The target is the bacterial molybdopterin synthase sulfur carrier subunit.

Target sequence: MTASRQVPVAAGTSITVRFRFFARYAELLGKNESSVTLKAPATVADAVRALRERVPGAQALPEHPLVALNREHVLYDRPVSDGDELALLPPLAGG

Starting binder: GPGIVLPVDEYEAASAIKGKDGKSYLAVARKLDDEAKYVVFLAENGEYRKITREELEEKIKEFEKTLSEDDKEHLEVLKPILEKYVNQ

Structure prediction before any mutation:
């Protein structure tokens, strides 16, 4: 075993992206959080697609919900890293 | 109730938060043909308008006083997005 070998994050590495849900998205999915595992390199688009394909009920989510990555609004081509948190913000909350 | 209807056909509501009075919304809207274009609207009494940063901050304080804890958490995540796209 080589103690110093590292798997580069860029290619082939398994990363985990976490999701937070609010309002109607949380109601739709029956939970406030979920996660997906992806192979690097991956973008927000890849993470949302994985969510919609793998998490029960998530197929009803739109293809491009508004996304905050670690509380910053981002576009769908933004790279994601292991441990990133994506908040999905639905069209309407409050009241 | 139905979702928010914006006054301009070239934008769709990406996310909005409704005040407790049921008549006021703060919204970030995305341009239909350009995913990189966002604007912030205040909707009150059936009318939509862009707002200044000062007005946005006042409305956020109003909403924080009356929203449920879950909706306050949503507002906290939405707030930096509203601030990013509000007219200065």
């Amino acid at each position: 075993m080589t103690a110093s070998r590292q798997v580069p994050v860029a290619a082939g590495t398994s990363i985990t992206v976490r999701f937070r849900f609010f309002a109607r998205y949380a109601e739709l999915l029956g939970k406030n959080e979920s996660s997906v595992t992806l192979k690097a390199p991956a973008t927000v688009a890849d993470a949302v697609r994985a969510l919609r394909e793998r998490v029960p009920g998530a197929q009803a989510l739109p293809e491009h919900p508004l996304v905050a990555l670690n509380r910053e609004h981002v576009l769908y081509d933004r790279p994601v890293s292991d441990g990133d948190e994506l908040a999905l913000l639905p069209p309407l909350a409050g009241g | 109730g139905p979702g928010i209807v914006l006054p301009v056909d070239e934008y769709e509501a990406a996310s909005a938060i409704k005040g407790k009075d049921g008549k006021s919304y703060l919204a970030v809207a995305r341009k239909l043909d350009d995913e990189a274009k966002y604007v912030v609207f205040l909707a009150e009494n059936g009318e939509y308008r862009k707002i200044t940063r000062e007005e946005l901050e006042e409305k956020i304080k109003e909403f924080e006083k009356t929203l449920s804890e879950d909706d306050k958490e949503h507002l906290e995540v939405l707030k930096p997005i509203l601030e990013k796209y509000v007219n200065q």

All structures and effects here are computed, not measured, and come from comparing predicted interfaces.

The first variant combines A36L and L78I. The binder's A36, in a loop, grazes target L75, while its L78, in the second helix, grazes target L89. The pair ranks lower than the starting design, which stays the parent. No reliable pose emerges, so the contacts cannot say which mutation is responsible.

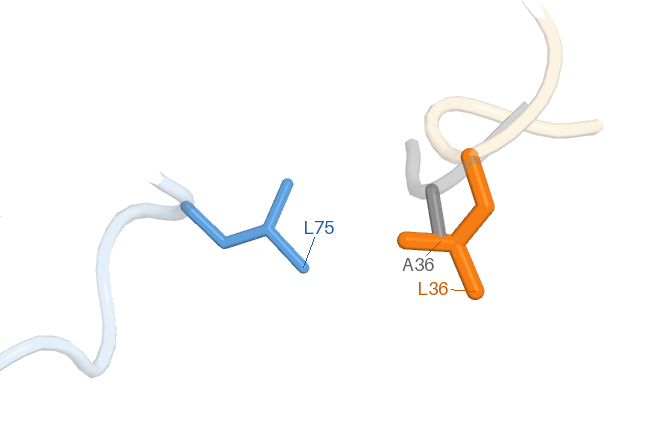
A36L beside target L75, with the old side chain in gray, the new in orange and the target in blue. Only one of the repeated predictions is pictured each time, with dashes for its possible hydrogen bonds; some don't hold up in repeat predictions, and the text doesn't count them.

Next come K18Q and P80W. K18, on the binder's first strand, makes backbone hydrogen bonds with target A93 and G95 and lies against G94 and G95, at the end of the target's tail. P80, in the second helix, only brushes target R71. Predicted binding is much weaker, and the complex cannot be modelled with confidence. Glutamine could in principle make the same backbone bonds, so the cause is unclear.

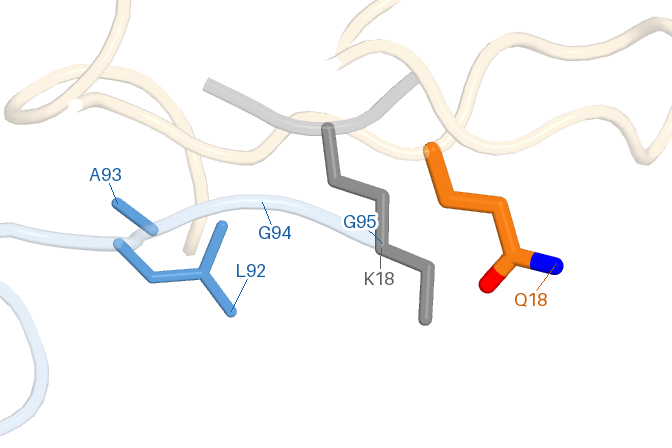
K18Q overlaid on the parent's pose, with target L92, A93, G94 and G95.

E35M and K84L replace two charged binder residues with hydrophobic ones. E35, in a loop, has marginal contact with target L75, as does helical K84 with target H73. This variant ranks far lower and has no dependable pose. These edge positions may offer too little burial to reward a greasy side chain.

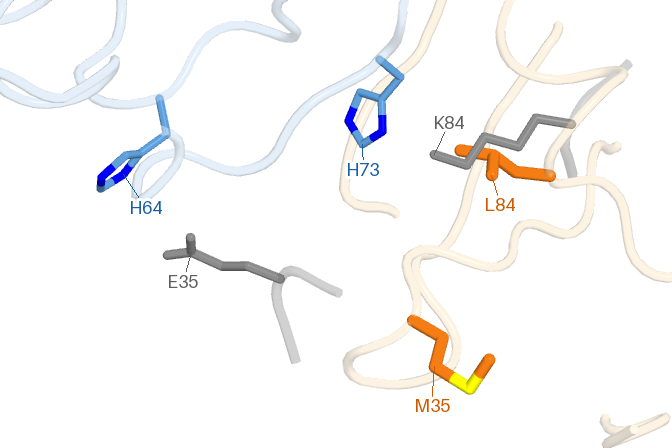
E35M and K84L overlaid on the parent's pose, with target H64 and H73.

A13I is paired with H74Y. On the binder's first strand, A13 skims target P91, and on its second helix, H74 rests against target F22, P90 and A93. The variant is predicted to bind more tightly and becomes the parent. Y74 keeps the histidine's partners, reaches L89 and hydrogen-bonds to the P90 backbone, while I13 still only skims P91 and binder K18 loses its packing on G94. Tyrosine plausibly suits this spot by offering a ring to the hydrophobic surface and a hydroxyl to the backbone, although the two mutations are not tested separately.

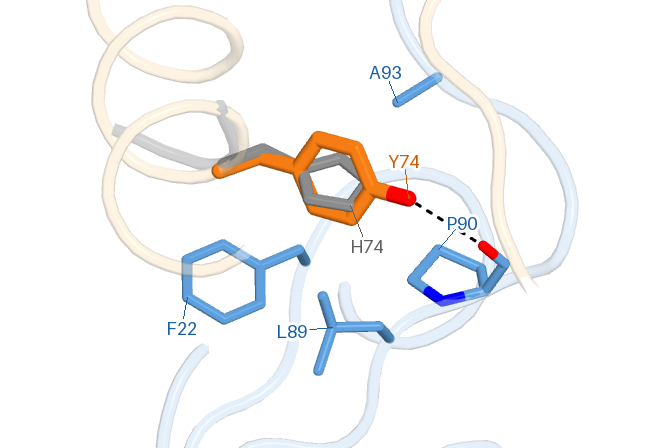
H74Y among target F22, L89, P90 and A93.

Y38H and L78Y follow. Y38, on the binder's third strand, covers target L66 and H73, and L78 now sits against target L89. The result ranks far below the parent. H38 retains H73 but loses L66, and Y78 stays on L89. Binder Y25 gains contact with L92, but V77 comes off L89 and D71 loses its hydrogen bond to G94. A smaller, more polar ring at 38 may cover the hydrophobic patch poorly, or the bulkier residue at 78 may displace its neighbours.

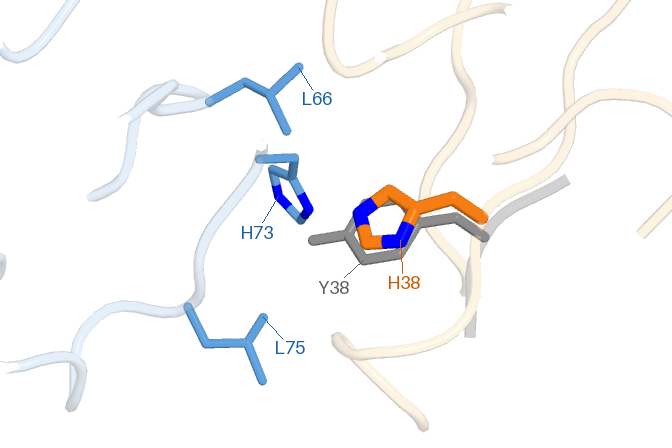
Y38H with target L66, H73 and L75.

Y74D alone replaces the binder tyrosine that contacts target F22, L89, P90 and A93 and bonds to the P90 backbone. Modelled binding weakens sharply, leaving no trustworthy pose. Aspartate likely fails here because it removes the ring and brings a charge to a largely nonpolar surface.

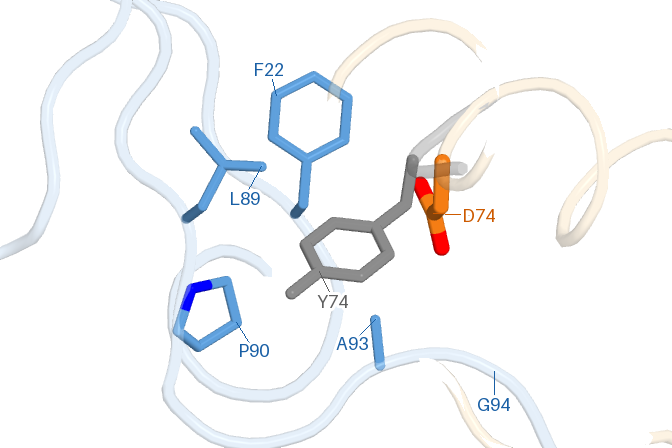
Y74D with target F22, L89, P90, A93 and G94.

K18I is then combined with K84L. In this parent, binder K18 touches target L92 and G95 and has backbone bonds to A93 and G95, while K84 just reaches target H73. The variant ranks far lower, without a convincing pose. K84L has now appeared in two poor variants, but each had another mutation, so it cannot be singled out.

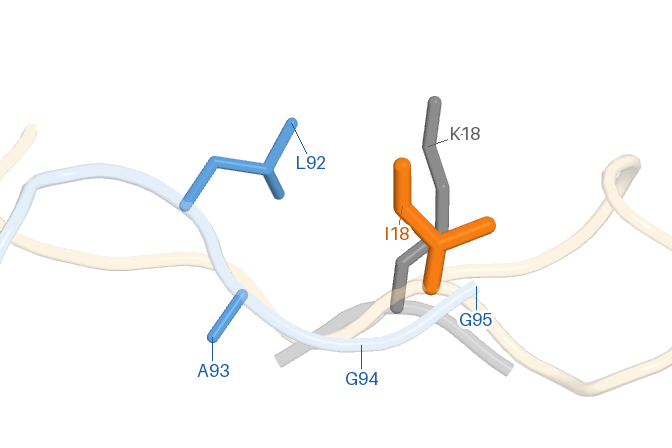
K18I overlaid on the parent's pose, with target L92, A93, G94 and G95.

The next pair is S15A and L32K. S15, on the binder's first strand, hydrogen-bonds to the backbone of target P90, and L32 is a loop residue with no consistent target contact. This variant ranks higher, and both mutations are carried forward. A15 gives up the hydrogen bond and nestles against L89, while binder I13 settles on P91 and A16 on L92. K32 makes no lasting contact either. A small nonpolar side chain may let the strand fit more snugly, though an indirect effect of K32 is possible.

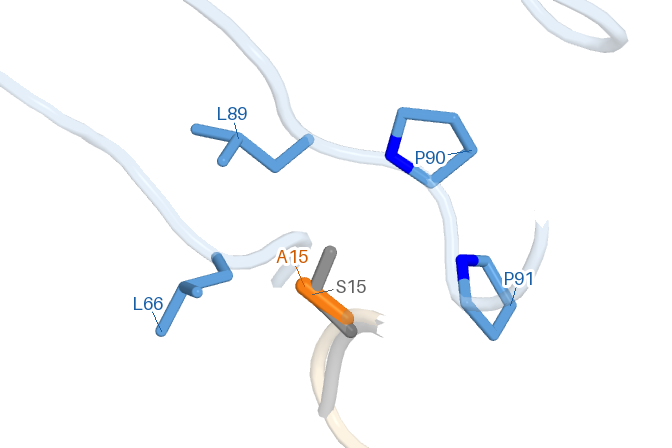
S15A with target L66, L89, P90 and P91.

I4L alters a binder loop residue that does not consistently touch the target. The ranking is essentially unchanged, and the parent is kept. Leucine also stays out of the interface, as expected for so conservative a swap.

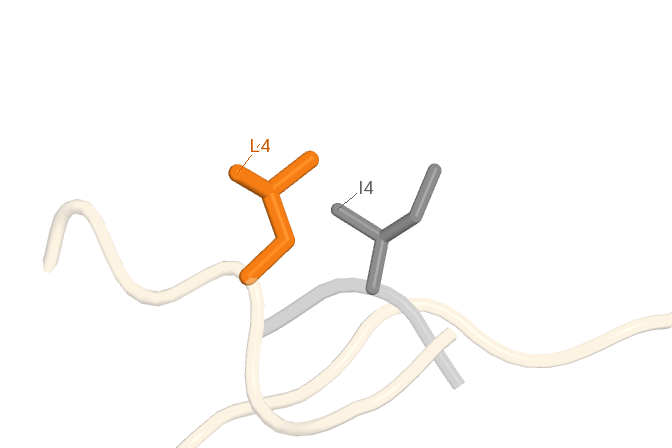
I4L, with no target residue near enough to draw.

A16D changes a first-strand binder residue that pairs its backbone with target P91 and A93 and leans on L92. It is predicted to bind far more weakly. D16 touches P91 and L92 and hydrogen-bonds to the L92 backbone, but the original pairing disappears, along with binder K18's bonds to A93 and G95 and I13's packing on P91. The larger, charged side chain seems to disturb how the tail lies along the strand.

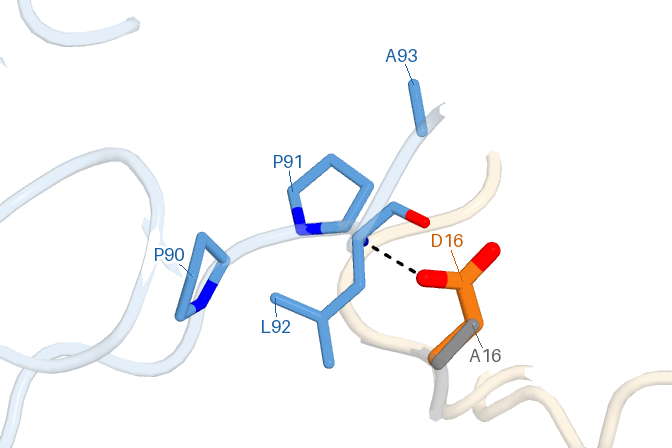
A16D with target P90, P91, L92 and A93.

A16L changes the same alanine, with its bonds to target P91 and A93 and its contact with L92, together with L67A, in a binder loop that grazes target G94. This too ranks far lower. L16 touches only P91, A67 has no stable contact, and binder K18 and D71 lose their packing on G95 and G94, respectively. Since aspartate and leucine both disrupt the pairing, limited room at 16 is a reasonable inference, although L67A may contribute here.

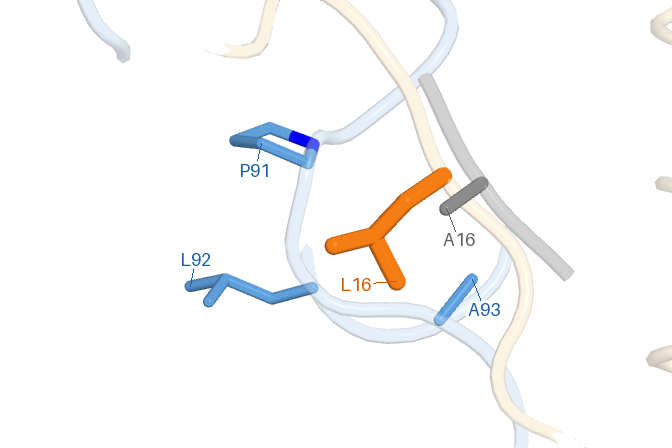
A16L with target P91, L92 and A93.

I17V and D71E are both conservative. Binder I17, on the first strand, lightly touches target A93 and G94, while helical D71 lies against G94 and bonds to its backbone. Predicted binding is about the same, so the parent stands. E71 reproduces the aspartate's contacts and V17 still brushes A93. Binder K18 loses its bond to G95 and I81 its contact with L89, apparently at little net cost.

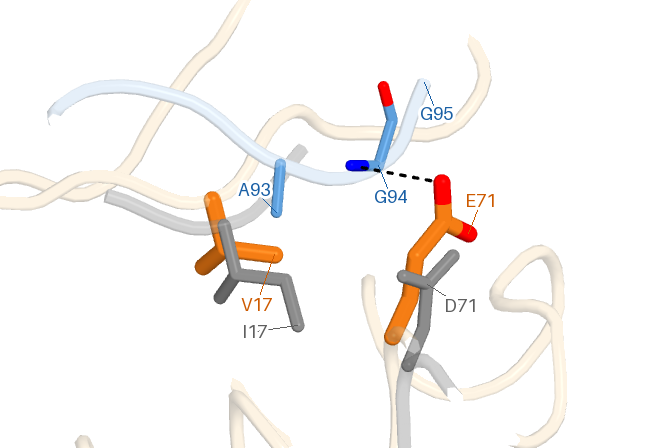
D71E and I17V with target A93, G94 and G95.

I13M comes with I81Y. Binder I13 rests on target P91, and I81, in the second helix, contacts target L66, H73 and L89. The variant ranks lower. M13 hardly reaches P91. Y81 keeps L66 and H73, trades L89 for V67, and hydrogen-bonds to the backbones of V67 and V74. Binder V77 gains A87 and P80 gains E72 and H73, but A16 loses L92 and Y38 loses H73. The new contacts may not make up for the packing that is lost.

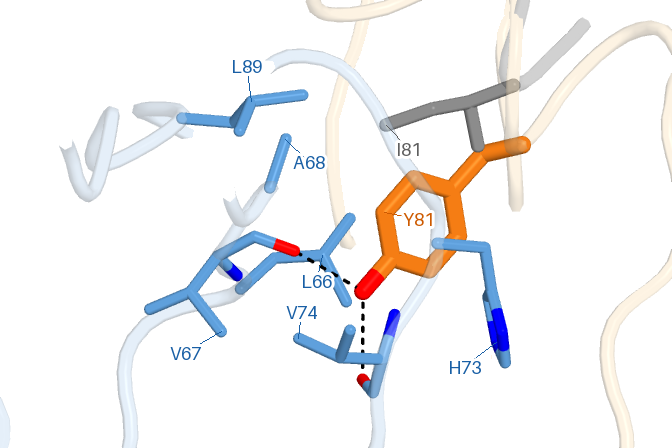
I81Y with target L66, V67, A68, H73, V74 and L89.

Y74W enlarges the binder ring that sits against target F22, L89, P90 and A93 and bonds to the P90 backbone. It is predicted to bind more weakly. W74 keeps all those contacts, and binder T66 even picks up G94 and G95. On the first strand, however, I13, A15 and A16 lose their packing on P91, L89 and L92, respectively. The indole is probably bulky enough to nudge the target away from that strand.

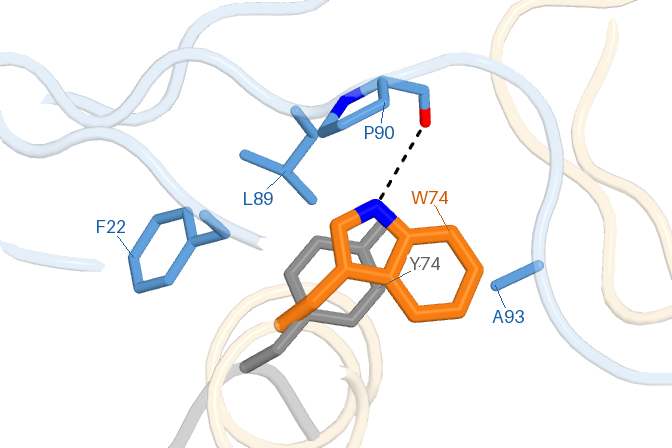
Y74W with target F22, L89, P90 and A93.

A15Q and L78Y enlarge two binder residues that both lie against target L89. The combination ranks far lower and yields no credible pose. Crowding around L89 would fit this result and the earlier variant containing L78Y, but neither isolates that mutation.

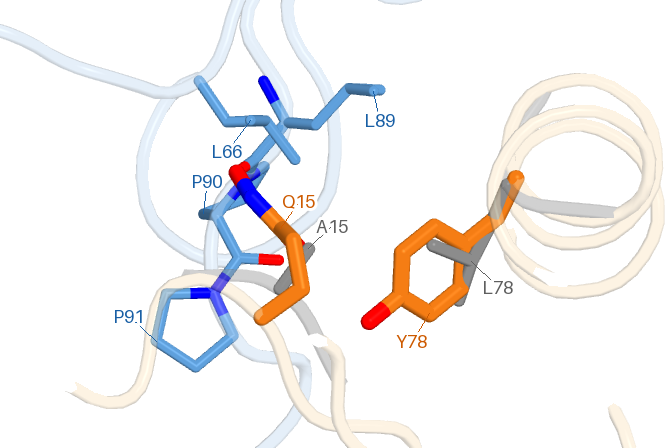
A15Q and L78Y with target L66, L89, P90 and P91.

K18P replaces the binder lysine that touches target L92 and G95 and makes backbone bonds with A93 and G95. The variant ranks higher and takes over as parent. Proline has no backbone NH to donate, and both bonds go, but its ring packs against L92, A93 and G94. The tail rearranges: binder A16 now packs on P91 in place of L92 and pairs its backbone with L92 in place of P91, I17 gains L92, and A15 eases off L89. Proline's compact, rigid ring may support this arrangement in a way that glutamine and isoleucine do not, though both were tried only alongside other mutations.

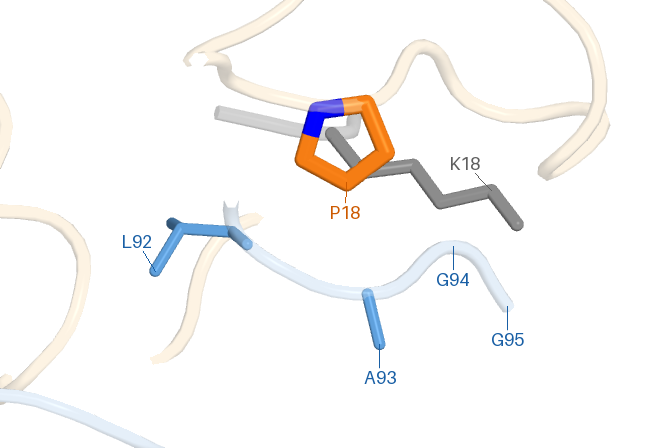
K18P with target L92, A93, G94 and G95.

A15L enlarges a binder alanine that now lies just within reach of target L66, L89, P90 and P91. Predicted binding is far weaker, and no reliable pose is found. What looks like spare room is probably too tight for leucine, which would also fit the result with glutamine.

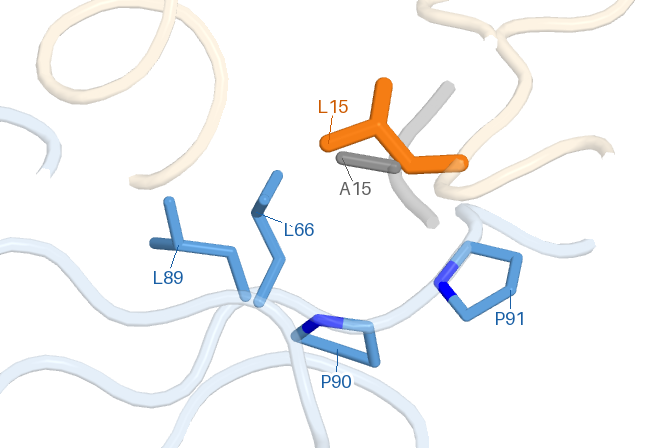
A15L with target L66, L89, P90 and P91.

The best design overall is the K18P variant, which also carries A13I, S15A, L32K and H74Y. It ranks far higher than the start, and its interface is predicted with confidence.

Final binder: GPGIVLPVDEYEIAAAIPGKDGKSYLAVARKKDDEAKYVVFLAENGEYRKITREELEEKIKEFEKTLSEDDKEYLEVLKPILEKYVNQ

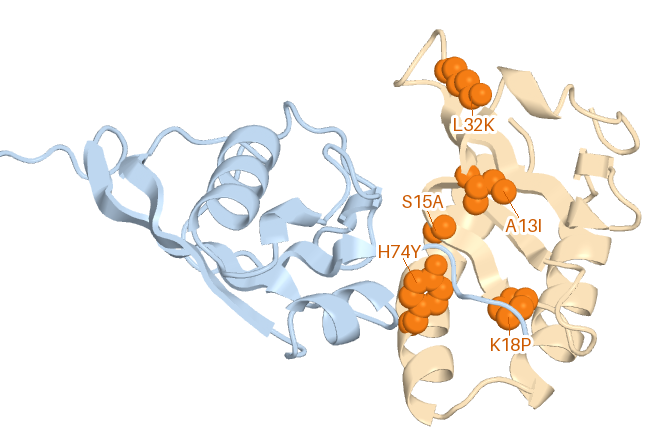
The final complex, with the target in pale blue, the binder in pale orange and the mutated side chains as orange spheres.

The predictions favor a binder that holds the target's tail between a strand and a helix while covering the nearby hydrophobic surface. On the strand, that means small residues at 15 and 16, with alanine preferred among those tried, and proline at 18 against target L92 to G94. Binder I13 on target P91 and A14 on L66 complete that side. On the helix, tyrosine is the favored residue at 74, where it meets target F22, L89, P90 and L92 and bonds to the P90 backbone.

Around this core, the best model keeps nonpolar V77 on target F22 and L89, and Y38 and I81 on L66 and H73. Polar anchors come from binder E73, which forms a salt bridge with target R20, and from Y85 and R30, which hydrogen-bond to H73 and the H64 backbone, respectively. Conservative swaps at binder positions 4, 17 and 71 appear tolerated. The predictions argue against bulk at 15 or 16, aspartate at 16 or 74, and tryptophan at 74. Less firmly, because these changes came in pairs, they also disfavor histidine at 38, tyrosine at 78 or 81, and larger or more hydrophobic residues at the interface edge.